A leucine on an exposed loop of the target, a bacterial ACT domain-containing protein, lay at the heart of the binding site, where side chains from the helix, sheet and a loop of a 64-residue minibinder converged on it.

The target sequence was: MAVATQKSQSDPVRQFSIFLANKAGRLLELIRILHSRQVHVVALTILDTTDSSIVRMVVDDPDQARAIFHEQAVAHTESTVVAVELGAATELPKVLSSLLEAEINILTTYAFLVRPEARPALCLNLDDNELGAQVLGRGGFKLLGQGDISR

The starting binder sequence was: DEYVDMFKAFFSYKSKLYKIVVFMVGDFSDEQIEEVIKYVSEEHGVSLKNIKYYKEYGMLEIRV

A model of the two together, with the target as the first chain:
Amino acid sequence: MAVATQKSQSDPVRQFSIFLANKAGRLLELIRILHSRQVHVVALTILDTTDSSIVRMVVDDPDQARAIFHEQAVAHTESTVVAVELGAATELPKVLSSLLEAEINILTTYAFLVRPEARPALCLNLDDNELGAQVLGRGGFKLLGQGDISR
Amino acid sequence: DEYVDMFKAFFSYKSKLYKIVVFMVGDFSDEQIEEVIKYVSEEHGVSLKNIKYYKEYGMLEIRV
């Protein structure tokens, strides 16, 4: 029973935050390049600003994605996120309630729907990712590590 | 359908927080795509011109 928890704690899901100029098609061009190099975006969210977009994404090959971002001179940062597998849509409010009860703020959420032989997941950027992962694990939710996503 | 139901739950939640909601839906069938676009348009009043489906990349972009 500790294997999934140990795996998720030892290899948390990596997130890229990418800073793009406000130009139509810029994100699609980047996704095309990633895909051509066999790097697949499995979860993505966009935060528009006046002058630019901040894109947060999870990919199935973060080492290769990093290399591509460097090659393309793409401004980015890296962080980790908590990824929780959901067995049904009714578990979404339960995850949110568990975090609220623990007084953990949710900074960003986005969906992980690209898993045809596995269940969907919710990616969570929390103000305390370590505590959030602990709370959700104790609540019986399955946490994902990067190994659950990477090829 | 579990994936469509999950899409609906995520969209309902995310659309309250963000102007742009994006889903990677590369594994969705054409029927599932039709259903989720219909849901977003009919249940949330989003104009079809604000729903972009990039089939080559499996990306659905919705401007609320």

All structures were computed, and every change in binding reflects how a prediction model judged the interface, with nothing measured experimentally.

That leucine, target L113, was surrounded by binder M6, F7, F10, F23 and F28. The binder's first helix extended across target L86, L92, L96 and T109, its first strand ran beside target V41 to D48, and its Y54 and Y57 met the target helix bearing L28. Each variant was compared with the template, the best design up to that point.

The first variant combined F28I and Y57R, and was predicted to diminish binding severely. Binder F28 had rested against target L113, and Y57 against target L28, I31 and R32. The variant could not be placed reliably, so its contacts were unknown. Less cover for L113, or a positive charge beside R32, could have been responsible.

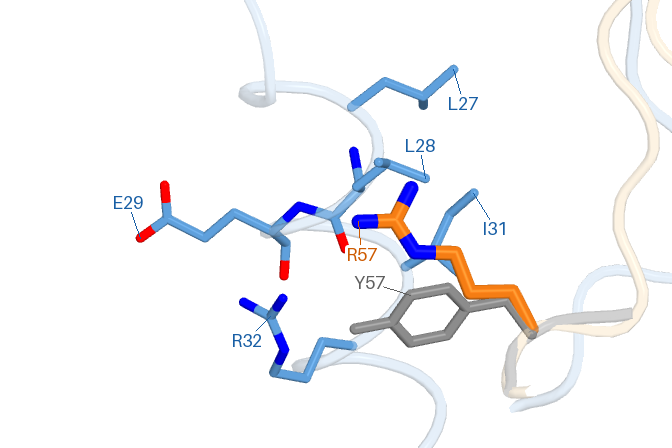
Y57R, with the variant laid onto the earlier pose, showing the old side chain in gray, the new in orange and target residues including L28, I31 and R32 in blue. The close-ups each come from a single predicted structure, whose polar contacts are dashed; the text goes by what most predictions agree on, which may be fewer bonds.

Y18T was predicted to boost binding. The tyrosine, in a binder loop, had leaned on target L47, whereas the threonine only grazed target I46. Contacts did not explain the gain, although a smaller residue may have suited the loop better. This variant became the template.

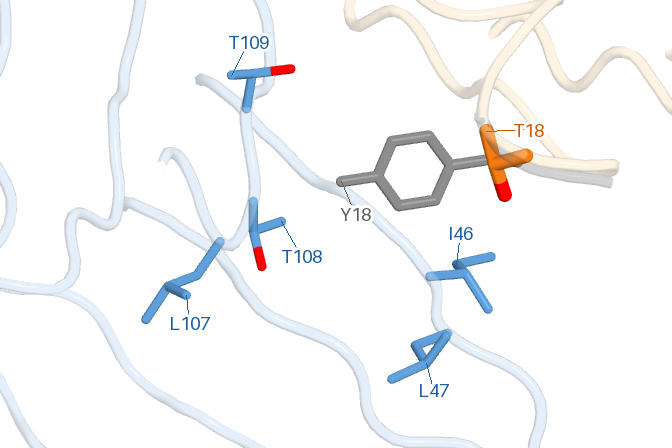
Y18T near target I46 and L47.

For K14L with D27N, the predicted effect was positive. In the binder helix, K14 had hydrogen-bonded to the backbone of target T109, and the leucine instead made nonpolar contact with T109 and Y110. Loop residue D27 had only skimmed target V114, R115 and P116, while the asparagine settled against R115. Binder A9 also gained target A89, and Y13 gained target L92. A closer seating of the helix may have helped, but neither mutation could be credited alone. Both were carried into the new template.

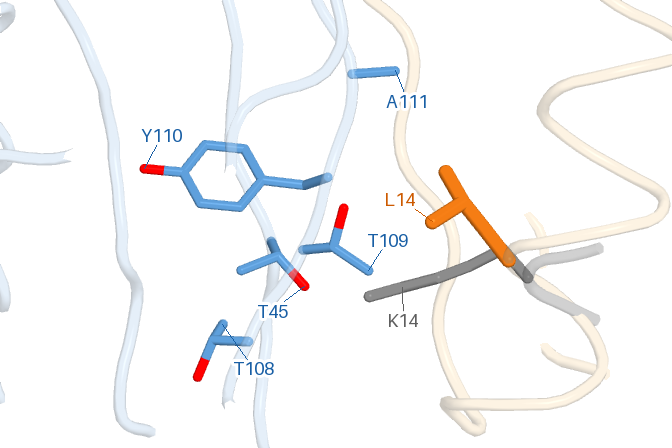
K14L beside target T109 and Y110.

With L14V and L17S, the modelled interface deteriorated sharply. The shorter valine lost target Y110 and scarcely reached T109, and the serine gave up the marginal contact that binder L17 had made with T109. This stretch of helix may have needed the reach of leucine, or valine and serine may have supported the helix less well. The pair was discarded.

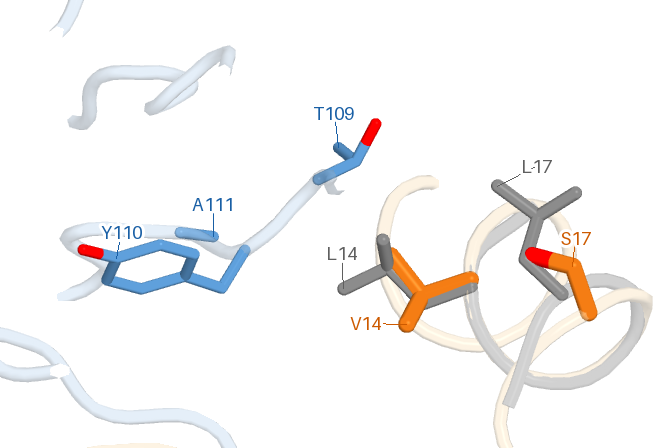
L14V and L17S near target T109, Y110 and A111.

Y13I was predicted to be very harmful. The binder tyrosine had spanned target L92, L96, T109 and L122, but isoleucine kept only L92 of these and added P93. Along the same helix, binder Y3 lost target P120, M6 lost L86 and F10 lost L122. A short, branched side chain apparently could not fill the space occupied by the ring, and the helix seemed to shift as a result.

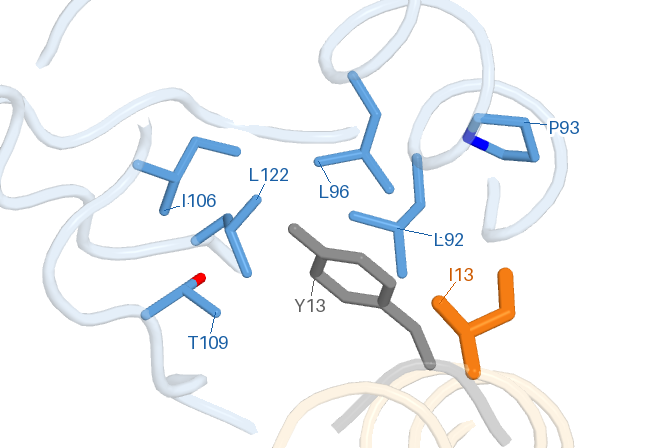
Y13I among target L92, P93, L96, T109 and L122.

Pairing Y13I with Y57L was predicted to diminish binding. Isoleucine touched target L92, P93 and L96 but again missed T109 and L122, and binder Y3 and M6 suffered the same losses as before. Leucine at binder position 57 retained target L28, I31, R32 and H35. New contacts, including a salt bridge from binder E56 to target R32, may have softened the damage, but the template stood.

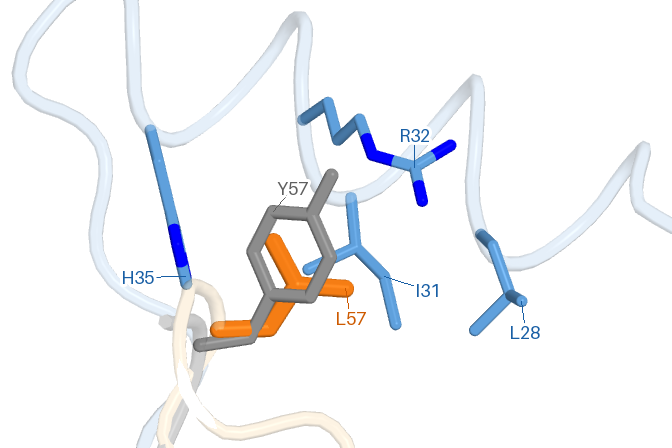
Y57L against target L28, I31, R32 and H35.

Y3K with F10L was predicted to be harmless, though it brought no gain. Binder Y3 had lain against target R115 and P120, and lysine found no stable partner. Leucine at binder position 10 held target A111 and L113 and added L92, while releasing L86, P120, A121 and L122. The tolerance was surprising given these losses, and suggested that a smaller hydrophobic residue could serve here. Neither mutation was kept.

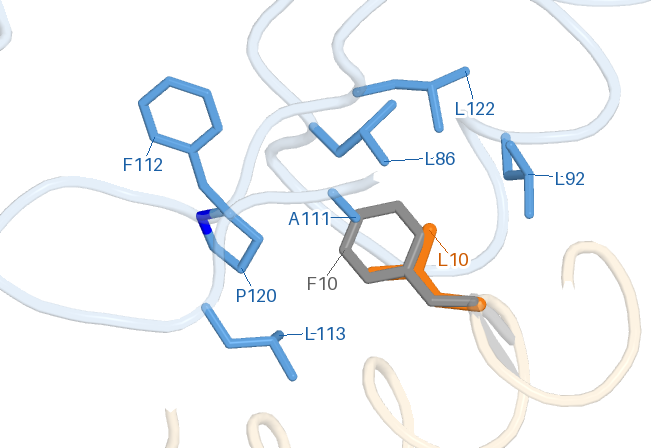
F10L among target L86, L92, A111, L113 and L122.

E61L left the modelled interface essentially unchanged. Both glutamate and leucine, on the binder's third strand, made only glancing contact with target I46. The position was probably too peripheral for added hydrophobicity to matter, and the glutamate stayed.

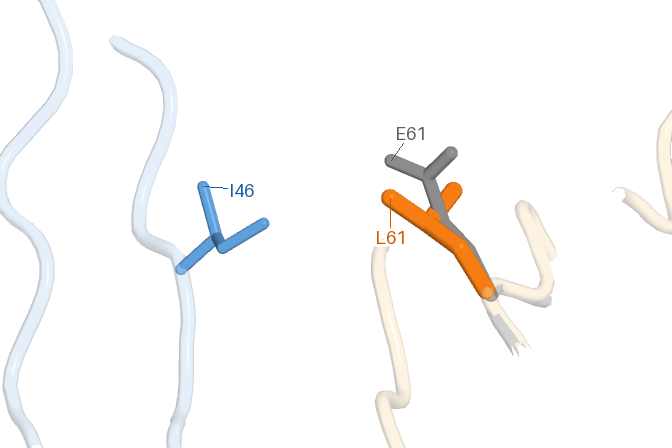
E61L near target I46.

The predicted effect of D5E with Y57F was neutral. Either acid at binder position 5 merely brushed target A89. Phenylalanine preserved the tyrosine's contacts with target L28, I31, R32 and H35, implying that the hydroxyl was dispensable. Binder E56 again formed a salt bridge with target R32, without evident benefit, and the template was retained.

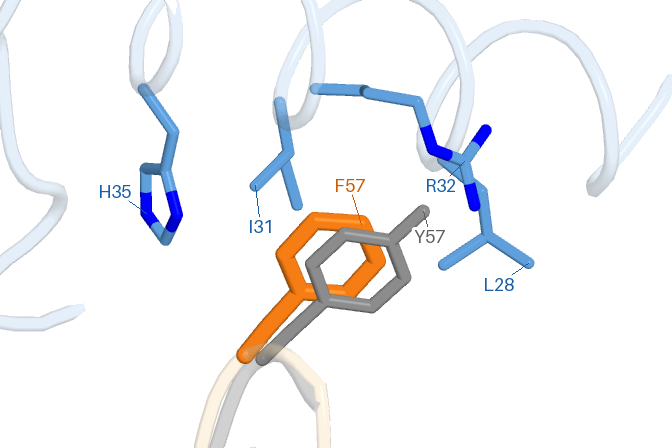
Y57F against target L28, I31, R32 and H35.

Introducing T18N and E61Y made no appreciable difference to predicted binding. In the binder loop, a faint contact with target I46 was exchanged for equally faint ones with T45 and T109, consistent with either small polar residue fitting there. The tyrosine at binder position 61 did reach target I46 properly, but the pair earned no place in the template.

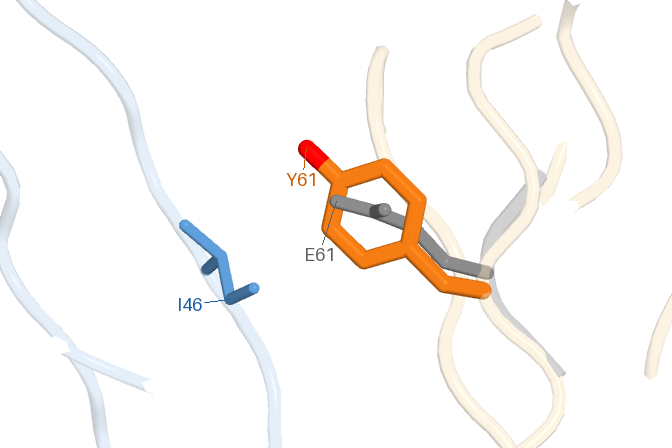
E61Y beside target I46.

The modelled interface deteriorated when F23Y and F28Q were combined. On the binder's first strand, tyrosine maintained the phenylalanine's contact with target L113. Glutamine in the following loop only skirted target L113 and R115, and binder Y3 lost target P120. Both mutations brought polar groups to a hydrophobic spot, so either could have contributed, although the clearer loss of contact was at position 28.

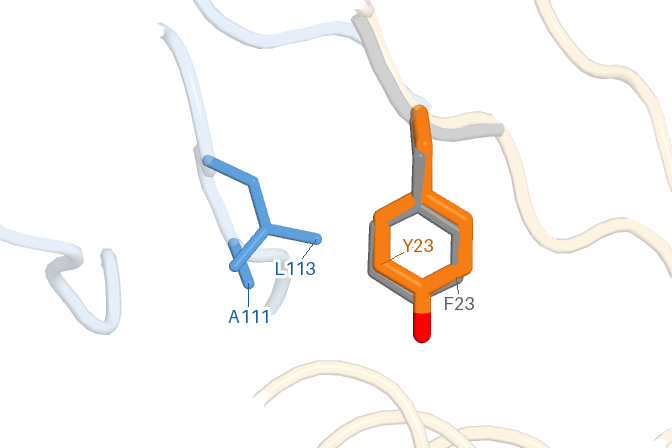
F23Y near target A111 and L113.

Y13I together with L17N had a negative predicted effect. Isoleucine retained target L92 and L96 but once more failed to reach T109 and L122, and asparagine made no lasting contact where binder L17 had grazed T109. Binder F10 gained target L92, while Y3 lost P120. The result agreed with a need for the ring at position 13, though the contacts did not establish why it was milder than Y13I alone.

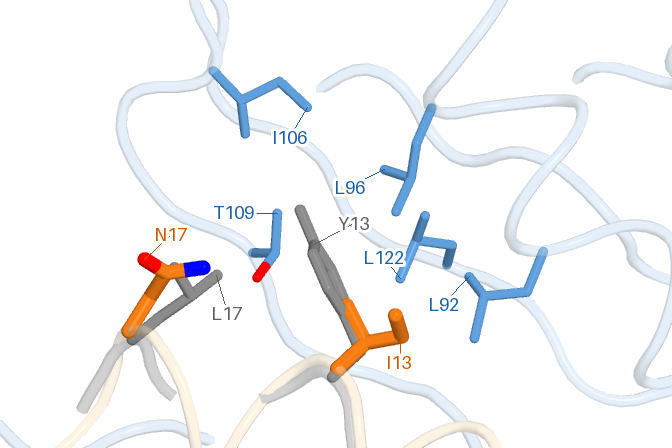
Y13I and L17N near target L92, L96, T109 and L122.

Y54F was predicted to be neither helpful nor harmful. Both rings, projecting from the binder's second strand, lay against target L28, so the contact presumably owed little to the hydroxyl. The template kept its tyrosine.

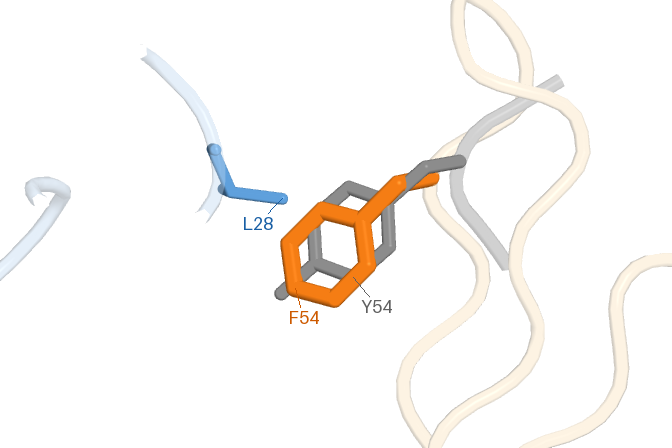
Y54F against target L28.

F7M with F28W was predicted to be harmful. Methionine in the binder helix still met target L113, but tryptophan hardly reached it, and binder M6 lost it as well. Gains on the binder strand, by F23 with target A111 and by M24 with target A43 and L44, did not compensate. The bulkier ring or the more flexible methionine may have loosened the cluster around L113.

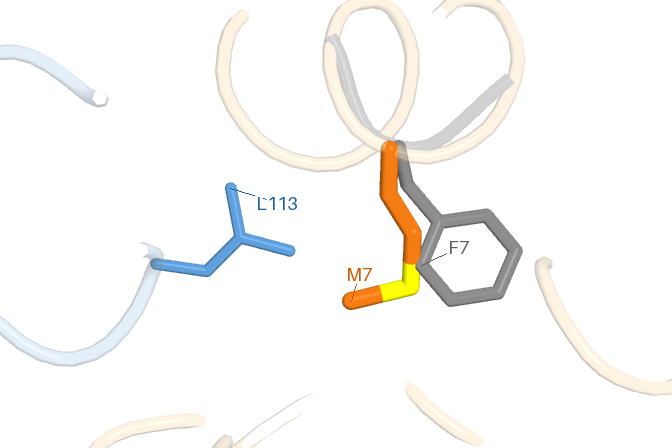
F7M beside target L113.

Predicted binding held steady with Y13F and E61R. Phenylalanine reproduced the tyrosine's contacts with target L92, L96, T109 and L122, supporting the inference that the ring mattered more than the hydroxyl. Arginine at binder position 61 lay along target I46 and formed a salt bridge with D48, yet the variant offered no advantage and was not adopted.

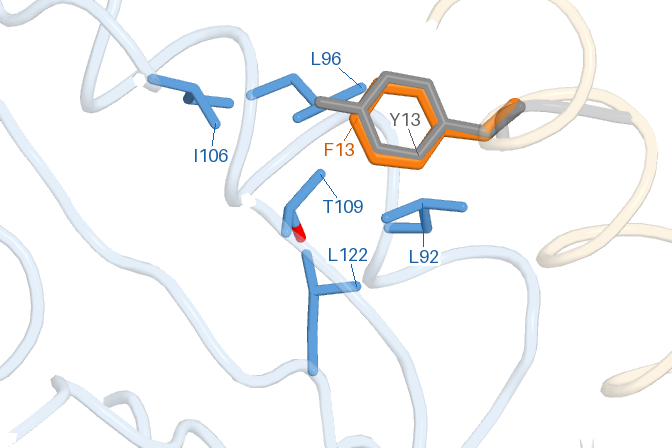
Y13F among target L92, L96, T109 and L122.

For F7Y with Y57F, the predicted effect was negative. Binder Y7 hydrogen-bonded to the backbone of target L113 and touched P120, in place of the phenylalanine's nonpolar contact with L113, while F57 lost target H35. Binder M6 and F10 both left target L113, and A9 left A89, despite gains elsewhere that included a hydrogen bond from binder Y3 to the backbone of target P116. Since Y57F had been tolerated in another pairing, F7Y was the likelier cause, perhaps by displacing the helix.

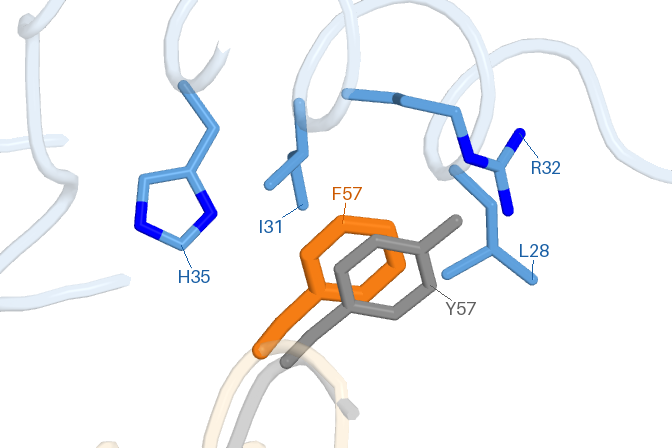
Y57F near target L28, I31, R32 and H35.

V22F had no clear effect on the modelled interface. The larger side chain on the binder's first strand kept target L44 and I46 and extended to target L27. However, binder Y57 lost target L28 and the salt bridge between binder R63 and target D48 disappeared, so gains and losses may have cancelled. The valine was retained.

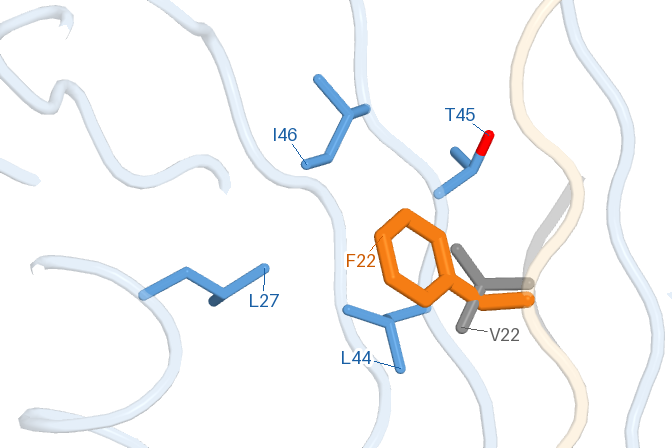
V22F among target L27, L44 and I46.

The best design overall carried Y18T, K14L and D27N. It had a confidently modelled interface and was predicted to bind far better than the starting design.

Its sequence was: DEYVDMFKAFFSYLSKLTKIVVFMVGNFSDEQIEEVIKYVSEEHGVSLKNIKYYKEYGMLEIRV

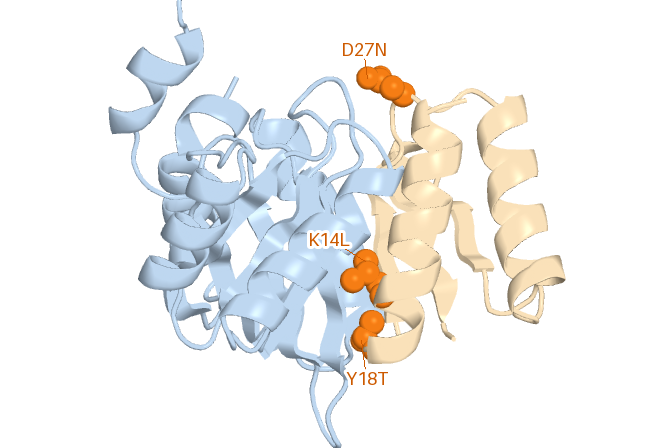
The final complex, with the target in pale blue, the binder in pale orange and side chains that differ from the start as orange spheres.

Taken together, the predictions favored a binder that enclosed target L113 with nonpolar side chains, here M6, F7, F10, F23 and F28. Every variant that replaced binder F7 or F28 fared worse, although always alongside another mutation, whereas leucine was tolerated at position 10. Binder position 13 called for an aromatic ring, tyrosine or phenylalanine, to span target L92, L96, T109 and L122. Leucine at binder position 14, against target T109 and Y110, was favored in combination with asparagine at 27, and a small polar residue was preferred at 18.

Binder I20, V22 and M24 supplied hydrophobic cover along the target stretch from V41 to D48, and binder positions 54 and 57 accepted either tyrosine or phenylalanine against the target's L28 helix. Extra contacts or salt bridges from binder positions 56 and 61 brought no evident predicted benefit. The changes to avoid were isoleucine at binder position 13 and, less certainly, shorter side chains at 14 and 17, arginine at 57, and polar or oversized groups in the cluster around target L113.